# Mutating a minibinder against ribose 5-phosphate isomerase B

The surface this binder covers on bacterial ribose 5-phosphate isomerase B is a long loop and the beginning of the helix that follows it. The loop mixes acidic and polar residues with a pair of valines, while the helix carries both positive and negative charges. The binder has 72 residues and meets this patch with two helices.

Target sequence: MEKKCVMANDHGAVELAGKLRKHLEDLGYSVTYLGTDNPDVSVDYPRQAEKAVEEYRRGGYDFGVLLCGTGIGISIAANKFHGIRCALCQDTYTATMTKKHNNANFIAFGGRVEYKEDPLKILDAYLSSEFEGGRHQRRINEITEIERHC

Starting binder: MTPEEQYLAAHAAYLEALAGVQERGRQIGATAKGKGDRRALSKELMAQTSARVDRLAQEKFDALQRYQRSLQ

Here is the predicted structure of the unmutated complex.
Amino acid sequence: MEKKCVMANDHGAVELAGKLRKHLEDLGYSVTYLGTDNPDVSVDYPRQAEKAVEEYRRGGYDFGVLLCGTGIGISIAANKFHGIRCALCQDTYTATMTKKHNNANFIAFGGRVEYKEDPLKILDAYLSSEFEGGRHQRRINEITEIERHC
Amino acid sequence: MTPEEQYLAAHAAYLEALAGVQERGRQIGATAKGKGDRRALSKELMAQTSARVDRLAQEKFDALQRYQRSLQ
Repeated sequence: MEKKCVMANDHGAVELAGKLRKHLEDLGYSVTYLGTDNPDVSVDYPRQAEKAVEEYRRGGYDFGVLLCGTGIGISIAANKFHGIRCALCQDTYTATMTKKHNNANFIAFGGRVEYKEDPLKILDAYLSSEFEGGRHQRRINEITEIERHC
Repeated sequence: MTPEEQYLAAHAAYLEALAGVQERGRQIGATAKGKGDRRALSKELMAQTSARVDRLAQEKFDALQRYQRSLQ
């Protein structure tokens, strides 16, 4: 019933994180914010990913949002956690597809990226998409099997 | 202490130090009187805390390696 998400960012994405957080709150999400709001104090993006994943794993969250300078590093770090599928999306098409096909439970953005599409619209595309199941679930099961071997 | 207990203690010490730096950074952001003041206070915070955070991070990493080796 309550729409909940967790969000964390490093110092490279303070402005974008603020815009995305406000947008989510305007849409009625309860946002557990674990990021930083001072762009002049360096924080390590792997630790920010860890905080968000640990909170997400406590349960009750629909998804997470992670941000760093490019989004790349924080998505890499998040994807090291078993059961986490974090997608770095550059446009509404990839945001739609990662939900529909990959059932991404985290979406990543870069605060220093010059997006060709408004990041708010990219997030909206992710939020409005639903996982299709079927053959896509089989591939997610294979990802889970790969995690077991690591 | 066992290698596992040593790692967990080092991990907790590192996380506590990080949380402290983050909280002080948040307080600076909330109370600074503009971008110049924020930058100056933040630079001072980083100068005061970076060496300790780096040392704790290295100690945690070293403890993790000892713990992982003990499992072989």

All structures and binding effects here come from computation rather than measurement. Each round mutates the parent sequence, meaning the best design up to that point.

## Round 1: L to D at position 45

L to D at position 45 appears to impair predicted binding severely. In the parent sequence, this leucine on the binder's second helix rests against the target's V41. With aspartate, the binder can no longer be placed reliably, probably because a charged group is a poor partner for valine. Leucine stays.

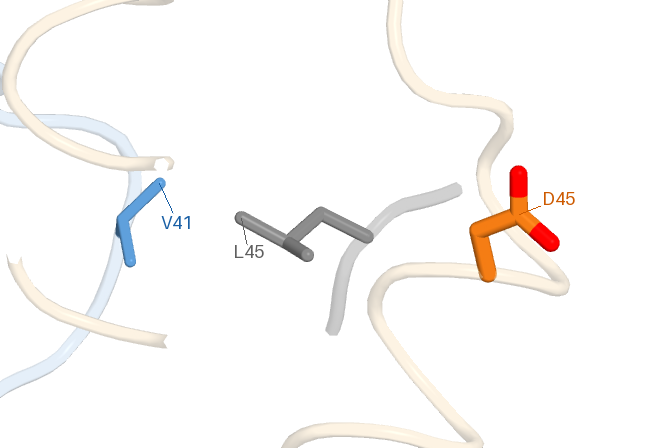
L to D at position 45, overlaid on the parent's pose, with the old side chain gray, the new one orange and target V41 blue. Only one of the repeated predictions is pictured each time, with dashes for its possible hydrogen bonds; the discussion ignores those that don't recur across predictions.

## Round 2: A to D at position 19

When A to D at position 19 enters the parent sequence, predicted binding improves greatly. The alanine, on the first helix, has no steady target contact, whereas aspartate forms salt bridges with target R47 and K51. That charge pairing likely explains the gain.

Nearby, binder L15 replaces Y14 against R47, and binder K60 no longer sits close to that like charge. Binder Q22 trades a hydrogen bond to target Q48 for bonds to the backbone of L34 and G35. D19 is carried forward.

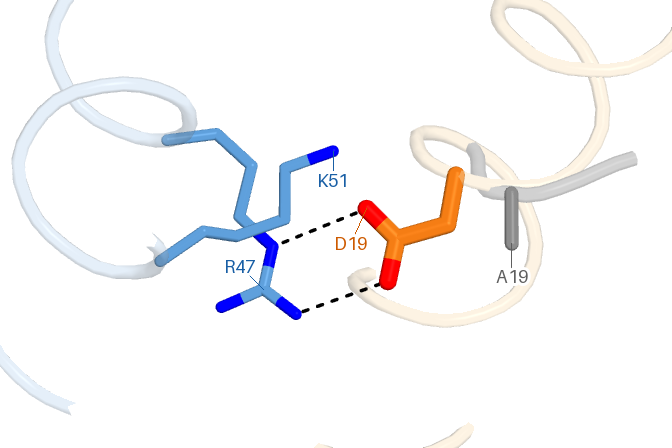
A to D at position 19, with target R47 and K51.

## Round 3: Q to R at position 22, G to A at position 25

The variant with Q to R at position 22 and G to A at position 25 is predicted to bind far worse than the parent sequence. Both sites are on the first helix. Q22 hydrogen bonds to target K51 and the backbone of L34 and G35 while lying against T36 and V43, and the backbone of G25 bonds to target N38. The variant has no dependable pose and is dropped. Either mutation could be crowding the loop.

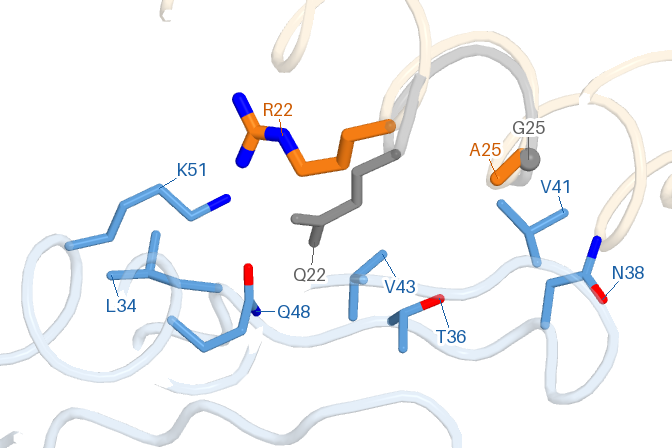
Q to R at position 22 and G to A at position 25, overlaid on the parent's pose near target L34, T36, N38 and K51.

## Round 4: Q to K at position 22, G to A at position 25

Q to K at position 22 with G to A at position 25 appears to weaken predicted binding sharply. Again, no convincing pose emerges. Lysine cannot reproduce glutamine's mix of hydrogen bond donor and acceptor, and it may repel target K51. However, this round shares A25 with the previous one, so the added methyl group could explain both. Neither mutation is kept.

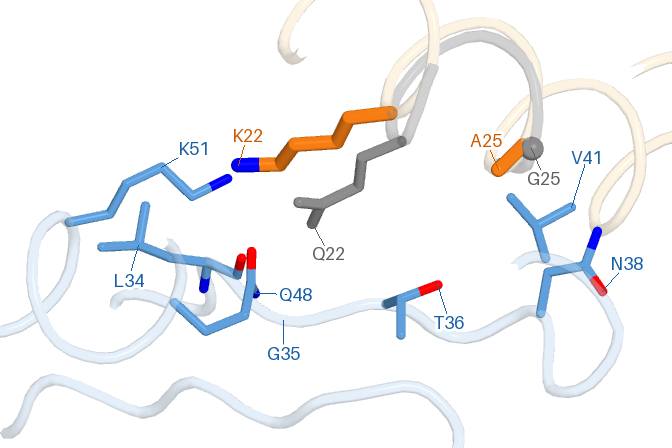
Q to K at position 22 and G to A at position 25, overlaid on the parent's pose near target L34, G35, N38 and K51.

## Round 5: L to R at position 45

When L to R at position 45 is introduced, predicted binding declines steeply. Leucine's contact with target V41 gives way to a complex that cannot be modelled with confidence. Since both charges fare badly here, the position probably needs a hydrophobic side chain. L45 remains.

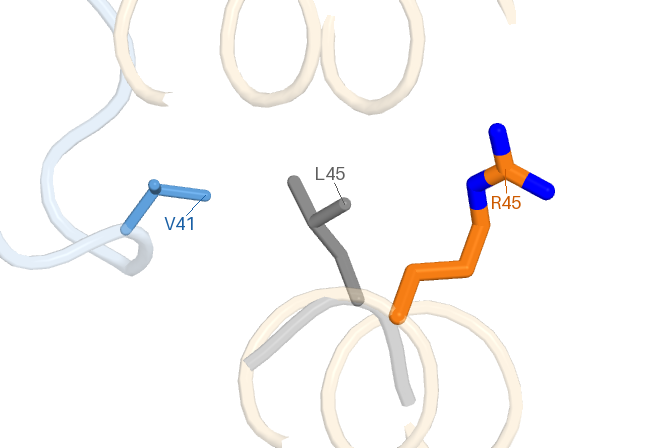
L to R at position 45, overlaid on the parent's pose beside target V41.

## Round 6: D to W at position 19

The variant with D to W at position 19 is predicted to be a far worse binder than the parent sequence. Tryptophan leans on target K51 but gives up the salt bridges to both K51 and R47, and binder K60 is again close to R47. Bulk seems a poor substitute for negative charge here, so D19 stays.

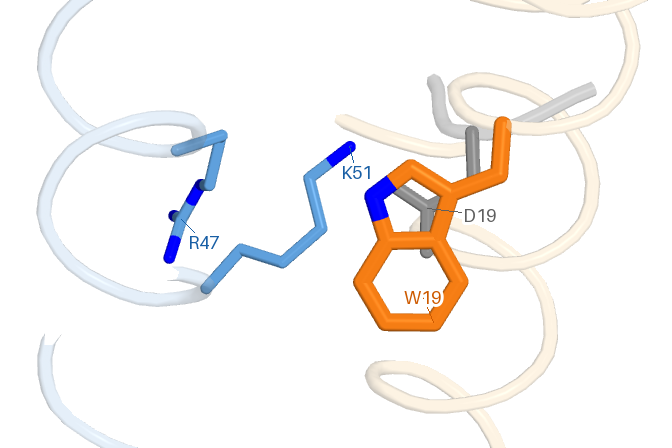
D to W at position 19, with target R47 and K51.

## Round 7: L to I at position 18, Q to M at position 22

L to I at position 18 with Q to M at position 22 appears to impair predicted binding. Isoleucine keeps leucine's contact with target R47. Methionine fits against target G35, T36 and V43 but lacks glutamine's hydrogen bonds to K51 and the loop backbone. Those lost bonds are the likelier cause, although neither mutation is tested alone. Both are dropped.

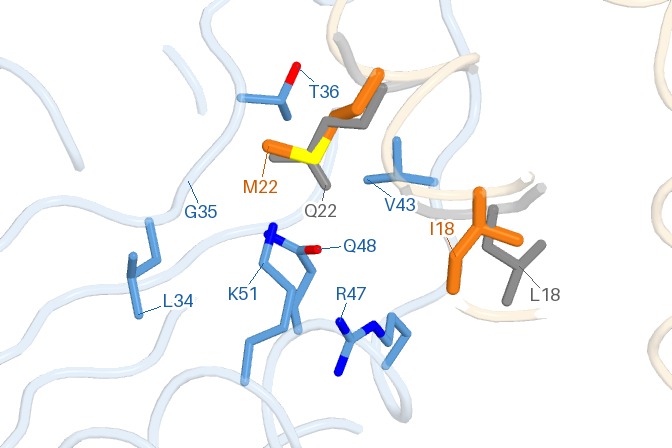
L to I at position 18 and Q to M at position 22, with target residues including G35, T36, V43, R47 and K51.

## Round 8: G to T at position 29

When G to T at position 29 goes into the parent sequence, predicted binding improves. This first-helix glycine only grazes target N38. Threonine hydrogen bonds to N38 and sits against D37, suggesting that a small polar side chain fills unused space beside the loop. T29 is carried forward.

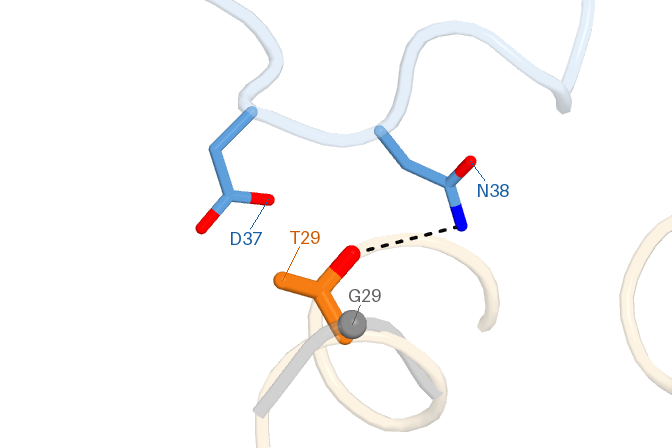
G to T at position 29, with target D37 and N38.

## Round 9: L to A at position 15, R to N at position 26

The variant with L to A at position 15 and R to N at position 26 is predicted to bind better than the parent sequence. Alanine still contacts target R47, as leucine does. Further along the first helix, arginine hardly reaches target D37, whereas asparagine nestles against it and hydrogen bonds to T36 and the backbone of G35 and D37.

Elsewhere, binder H11 and Y14 gain hydrogen bonds to target E50 and D44, respectively, while binder T29 loses its bond to N38. Asparagine's network is a plausible explanation, but the credit cannot be divided. Both mutations are kept.

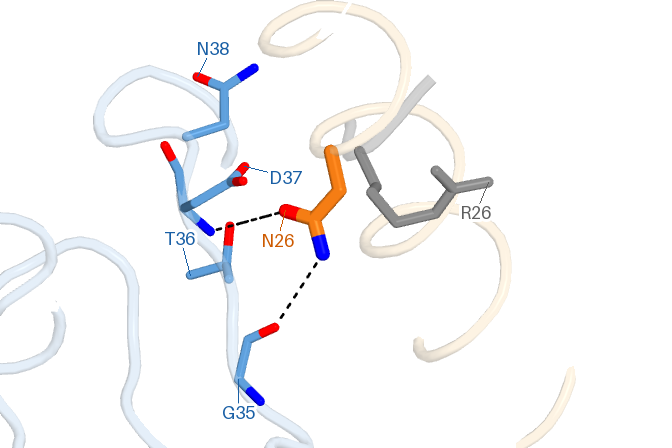
R to N at position 26, with target G35, T36, D37 and N38.

## Round 10: L to W at position 18, G to Q at position 25

L to W at position 18 with G to Q at position 25 appears to damage predicted binding badly. Tryptophan touches target V43, D44 and R47, as leucine does in the current parent. Glutamine replaces glycine's backbone bond to target N38 with a bond to T36 and a contact with V41.

The binder shifts, losing the links from its Y14, A15 and D19 to target D44, R47 and K51, respectively. Extra bulk at either site may be pushing it out of place. The parent sequence stands.

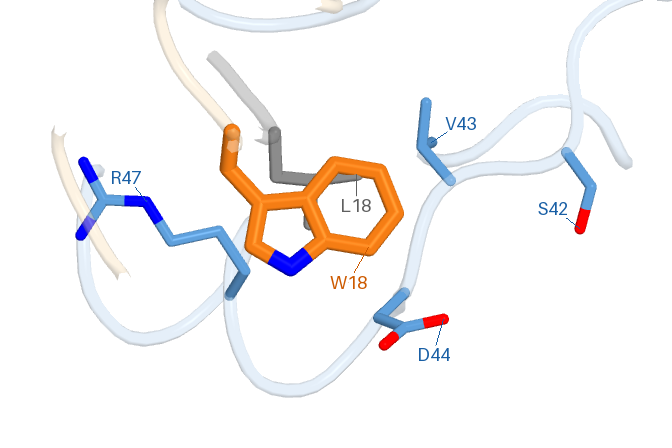
L to W at position 18, with target S42, V43, D44 and R47.

## Round 11: V to F at position 21, N to K at position 26

When V to F at position 21 and N to K at position 26 are introduced, predicted binding falls sharply. Phenylalanine, on the first helix, makes fuller contact with target V41 than valine does. Lysine, however, only brushes target D37 and loses all of asparagine's hydrogen bonds, and binder T29 loses a bond to the D37 backbone. Long basic side chains seem to engage this loop poorly from position 26, though phenylalanine may share the blame. Neither is kept.

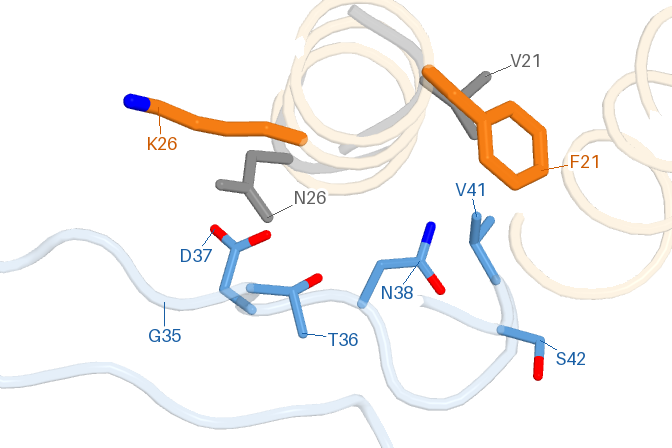
V to F at position 21 and N to K at position 26, with target residues including G35, T36, D37 and V41.

## Round 12: S to H at position 42

The variant with S to H at position 42 is predicted to bind much worse than the parent sequence. This second-helix serine hydrogen bonds to target N38 and lies against D40. Histidine keeps the bond but presses on N38 and V41 instead. Binder N26 and T29 lose bonds to target T36 and the D37 backbone, and binder R38 loses contact with N38. Although binder Q22 gains a bond to the T36 backbone, the larger ring seems to unsettle the fit around the loop. S42 stays.

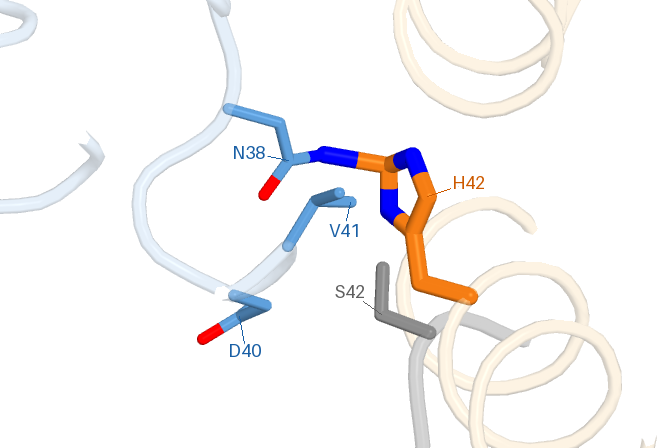
S to H at position 42, with target N38, D40 and V41.

## Round 13: L to S at position 18, N to S at position 26

L to S at position 18 with N to S at position 26 appears to improve predicted binding. S18 gives up leucine's packing against target V43, D44 and R47, keeping only a glancing contact with R47. S26 replaces asparagine's network with a hydrogen bond to target D37. Binder Y14 takes over from A15 against R47, but the contacts mostly thin out and do not explain the gain. Both serines are carried forward.

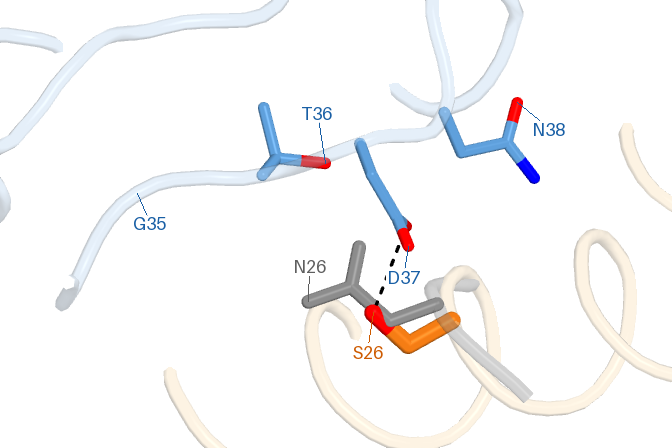
N to S at position 26, with target G35, T36, D37 and N38.

## Round 14: V to A at position 21

When V to A at position 21 enters the parent sequence, predicted binding holds about steady. Both side chains only skim target V41, so trimming the valine probably removes little of value. The parent keeps V21.

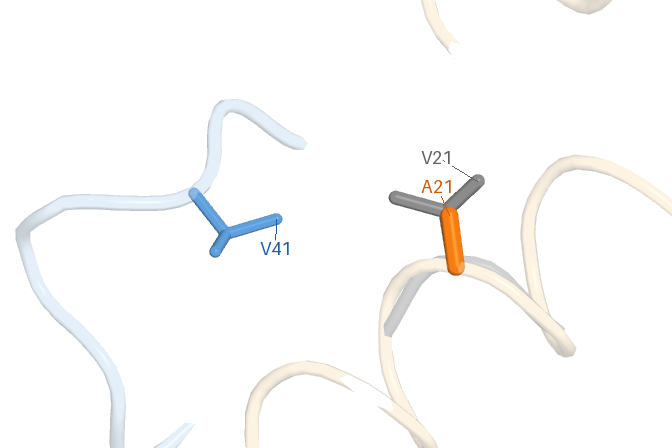
V to A at position 21, with target V41.

## Round 15: A to L at position 15, D to E at position 19

The variant with A to L at position 15 and D to E at position 19 is predicted to be a worse binder than the parent sequence. Leucine makes fuller contact with target R47, while glutamate retains the salt bridge to R47 but misses K51. Binder H11 also loses its hold on target E50, and binder Y14 comes off R47. The acid's length may matter as well as its charge, though leucine could contribute. Both mutations are dropped.

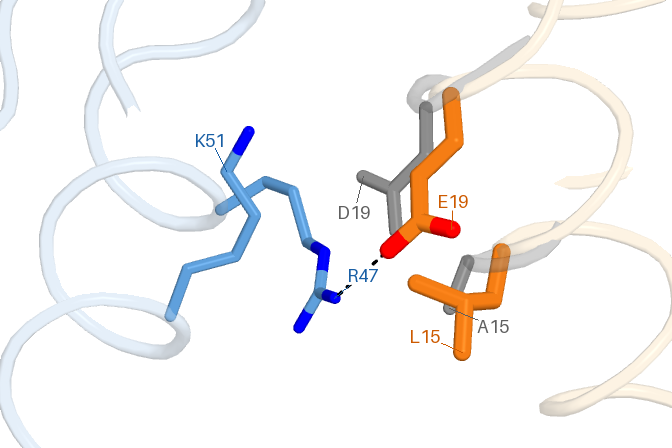
A to L at position 15 and D to E at position 19, with target R47 and K51.

## Round 16: H to K at position 11, S to E at position 18

H to K at position 11 with S to E at position 18 appears to have little effect on predicted binding. Lysine, on the first helix, turns histidine's hydrogen bond with target E50 into a salt bridge. Glutamate reaches target V43, D44 and R47 and bonds to the D44 backbone, but sits near that residue's negative charge. Binder D19 also loses its bridge to K51. The gains and losses may cancel, and the parent sequence is unchanged.

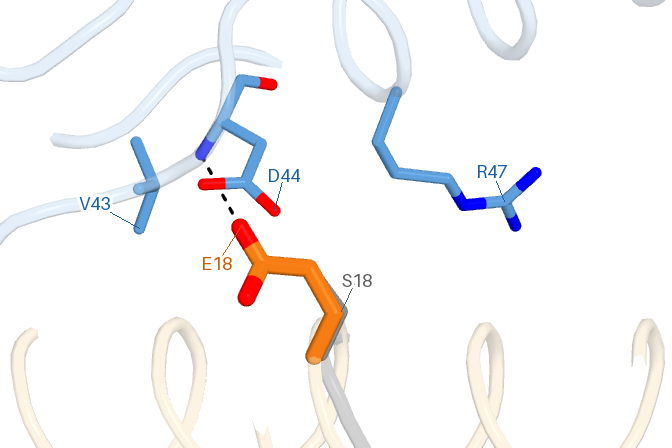
S to E at position 18, with target V43, D44 and R47.

## Round 17: A to V at position 15

When A to V at position 15 is introduced, predicted binding stays about level. Valine settles against target R47, which alanine scarcely reaches, while binder H11 loses its packing against E50. Extra contact here seems to bring no net benefit, and A15 stays.

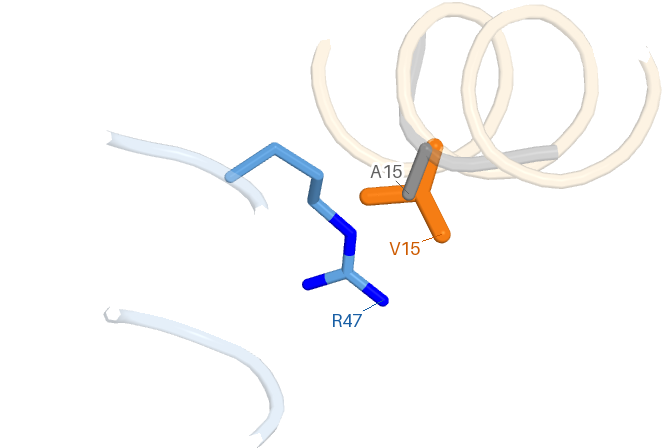
A to V at position 15, with target R47.

## Round 18: G to S at position 34

The variant with G to S at position 34 is predicted to bind about as well as the parent sequence. This position lies in the loop between the binder's helices, where neither residue makes a lasting target contact, which probably explains the tolerance. G34 is retained.

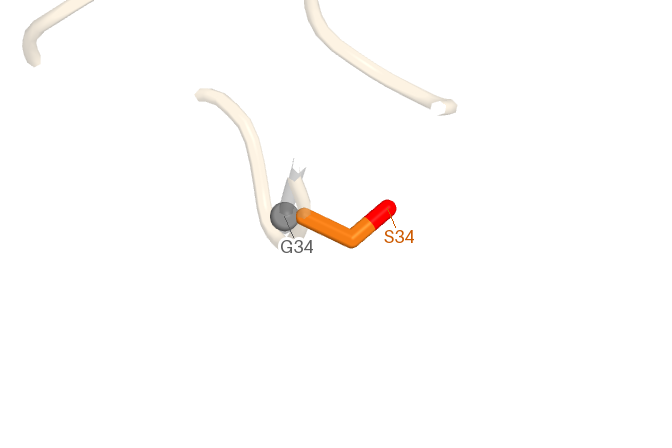
G to S at position 34, with no target residue close enough to draw.

## What the predictions favor

The best design overall comes from round 13. It carries A to D at position 19, G to T at position 29, L to A at position 15, L to S at position 18 and R to S at position 26. It is predicted to bind far better than the starting design, with a confidently modelled interface.

Final binder: MTPEEQYLAAHAAYAEASDGVQERGSQITATAKGKGDRRALSKELMAQTSARVDRLAQEKFDALQRYQRSLQ

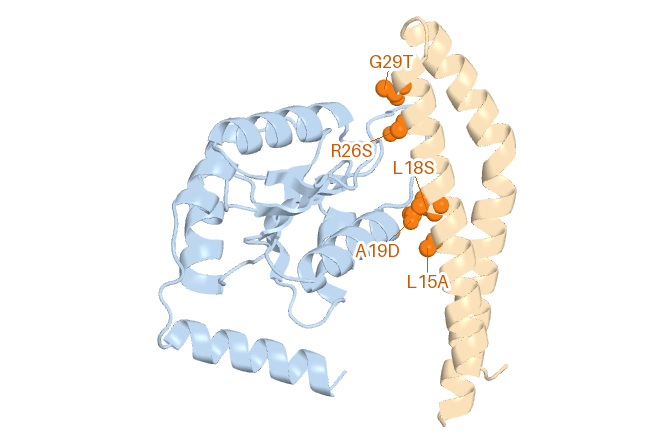
The final complex, with the target pale blue, the binder pale orange and side chains that differ from the start as orange spheres.

Facing the target's helix, the predictions favor aspartate at binder position 19, where it bridges R47 and K51. Nearby, binder H11 and Y14 supply hydrogen bonds to target E50 and D44, and small residues suffice at positions 15, 18 and 21.

Along the target's loop, they favor a close polar fit: glutamine at binder position 22 to bond with the backbone, glycine at 25, and short hydrogen-bonding side chains at 26, 29 and 42. The evidence for 22, 25 and 26 comes only from paired mutations. On the binder's second helix, hydrophobic L45 and M46 cover target V41, while R38 pairs with target D40.

The predictions argue against either charge at position 45, tryptophan at 19 and histidine at 42. More tentatively, they also disfavor lengthening the acid at 19, replacing Q22, adding a side chain at 25 or placing a long basic residue at 26.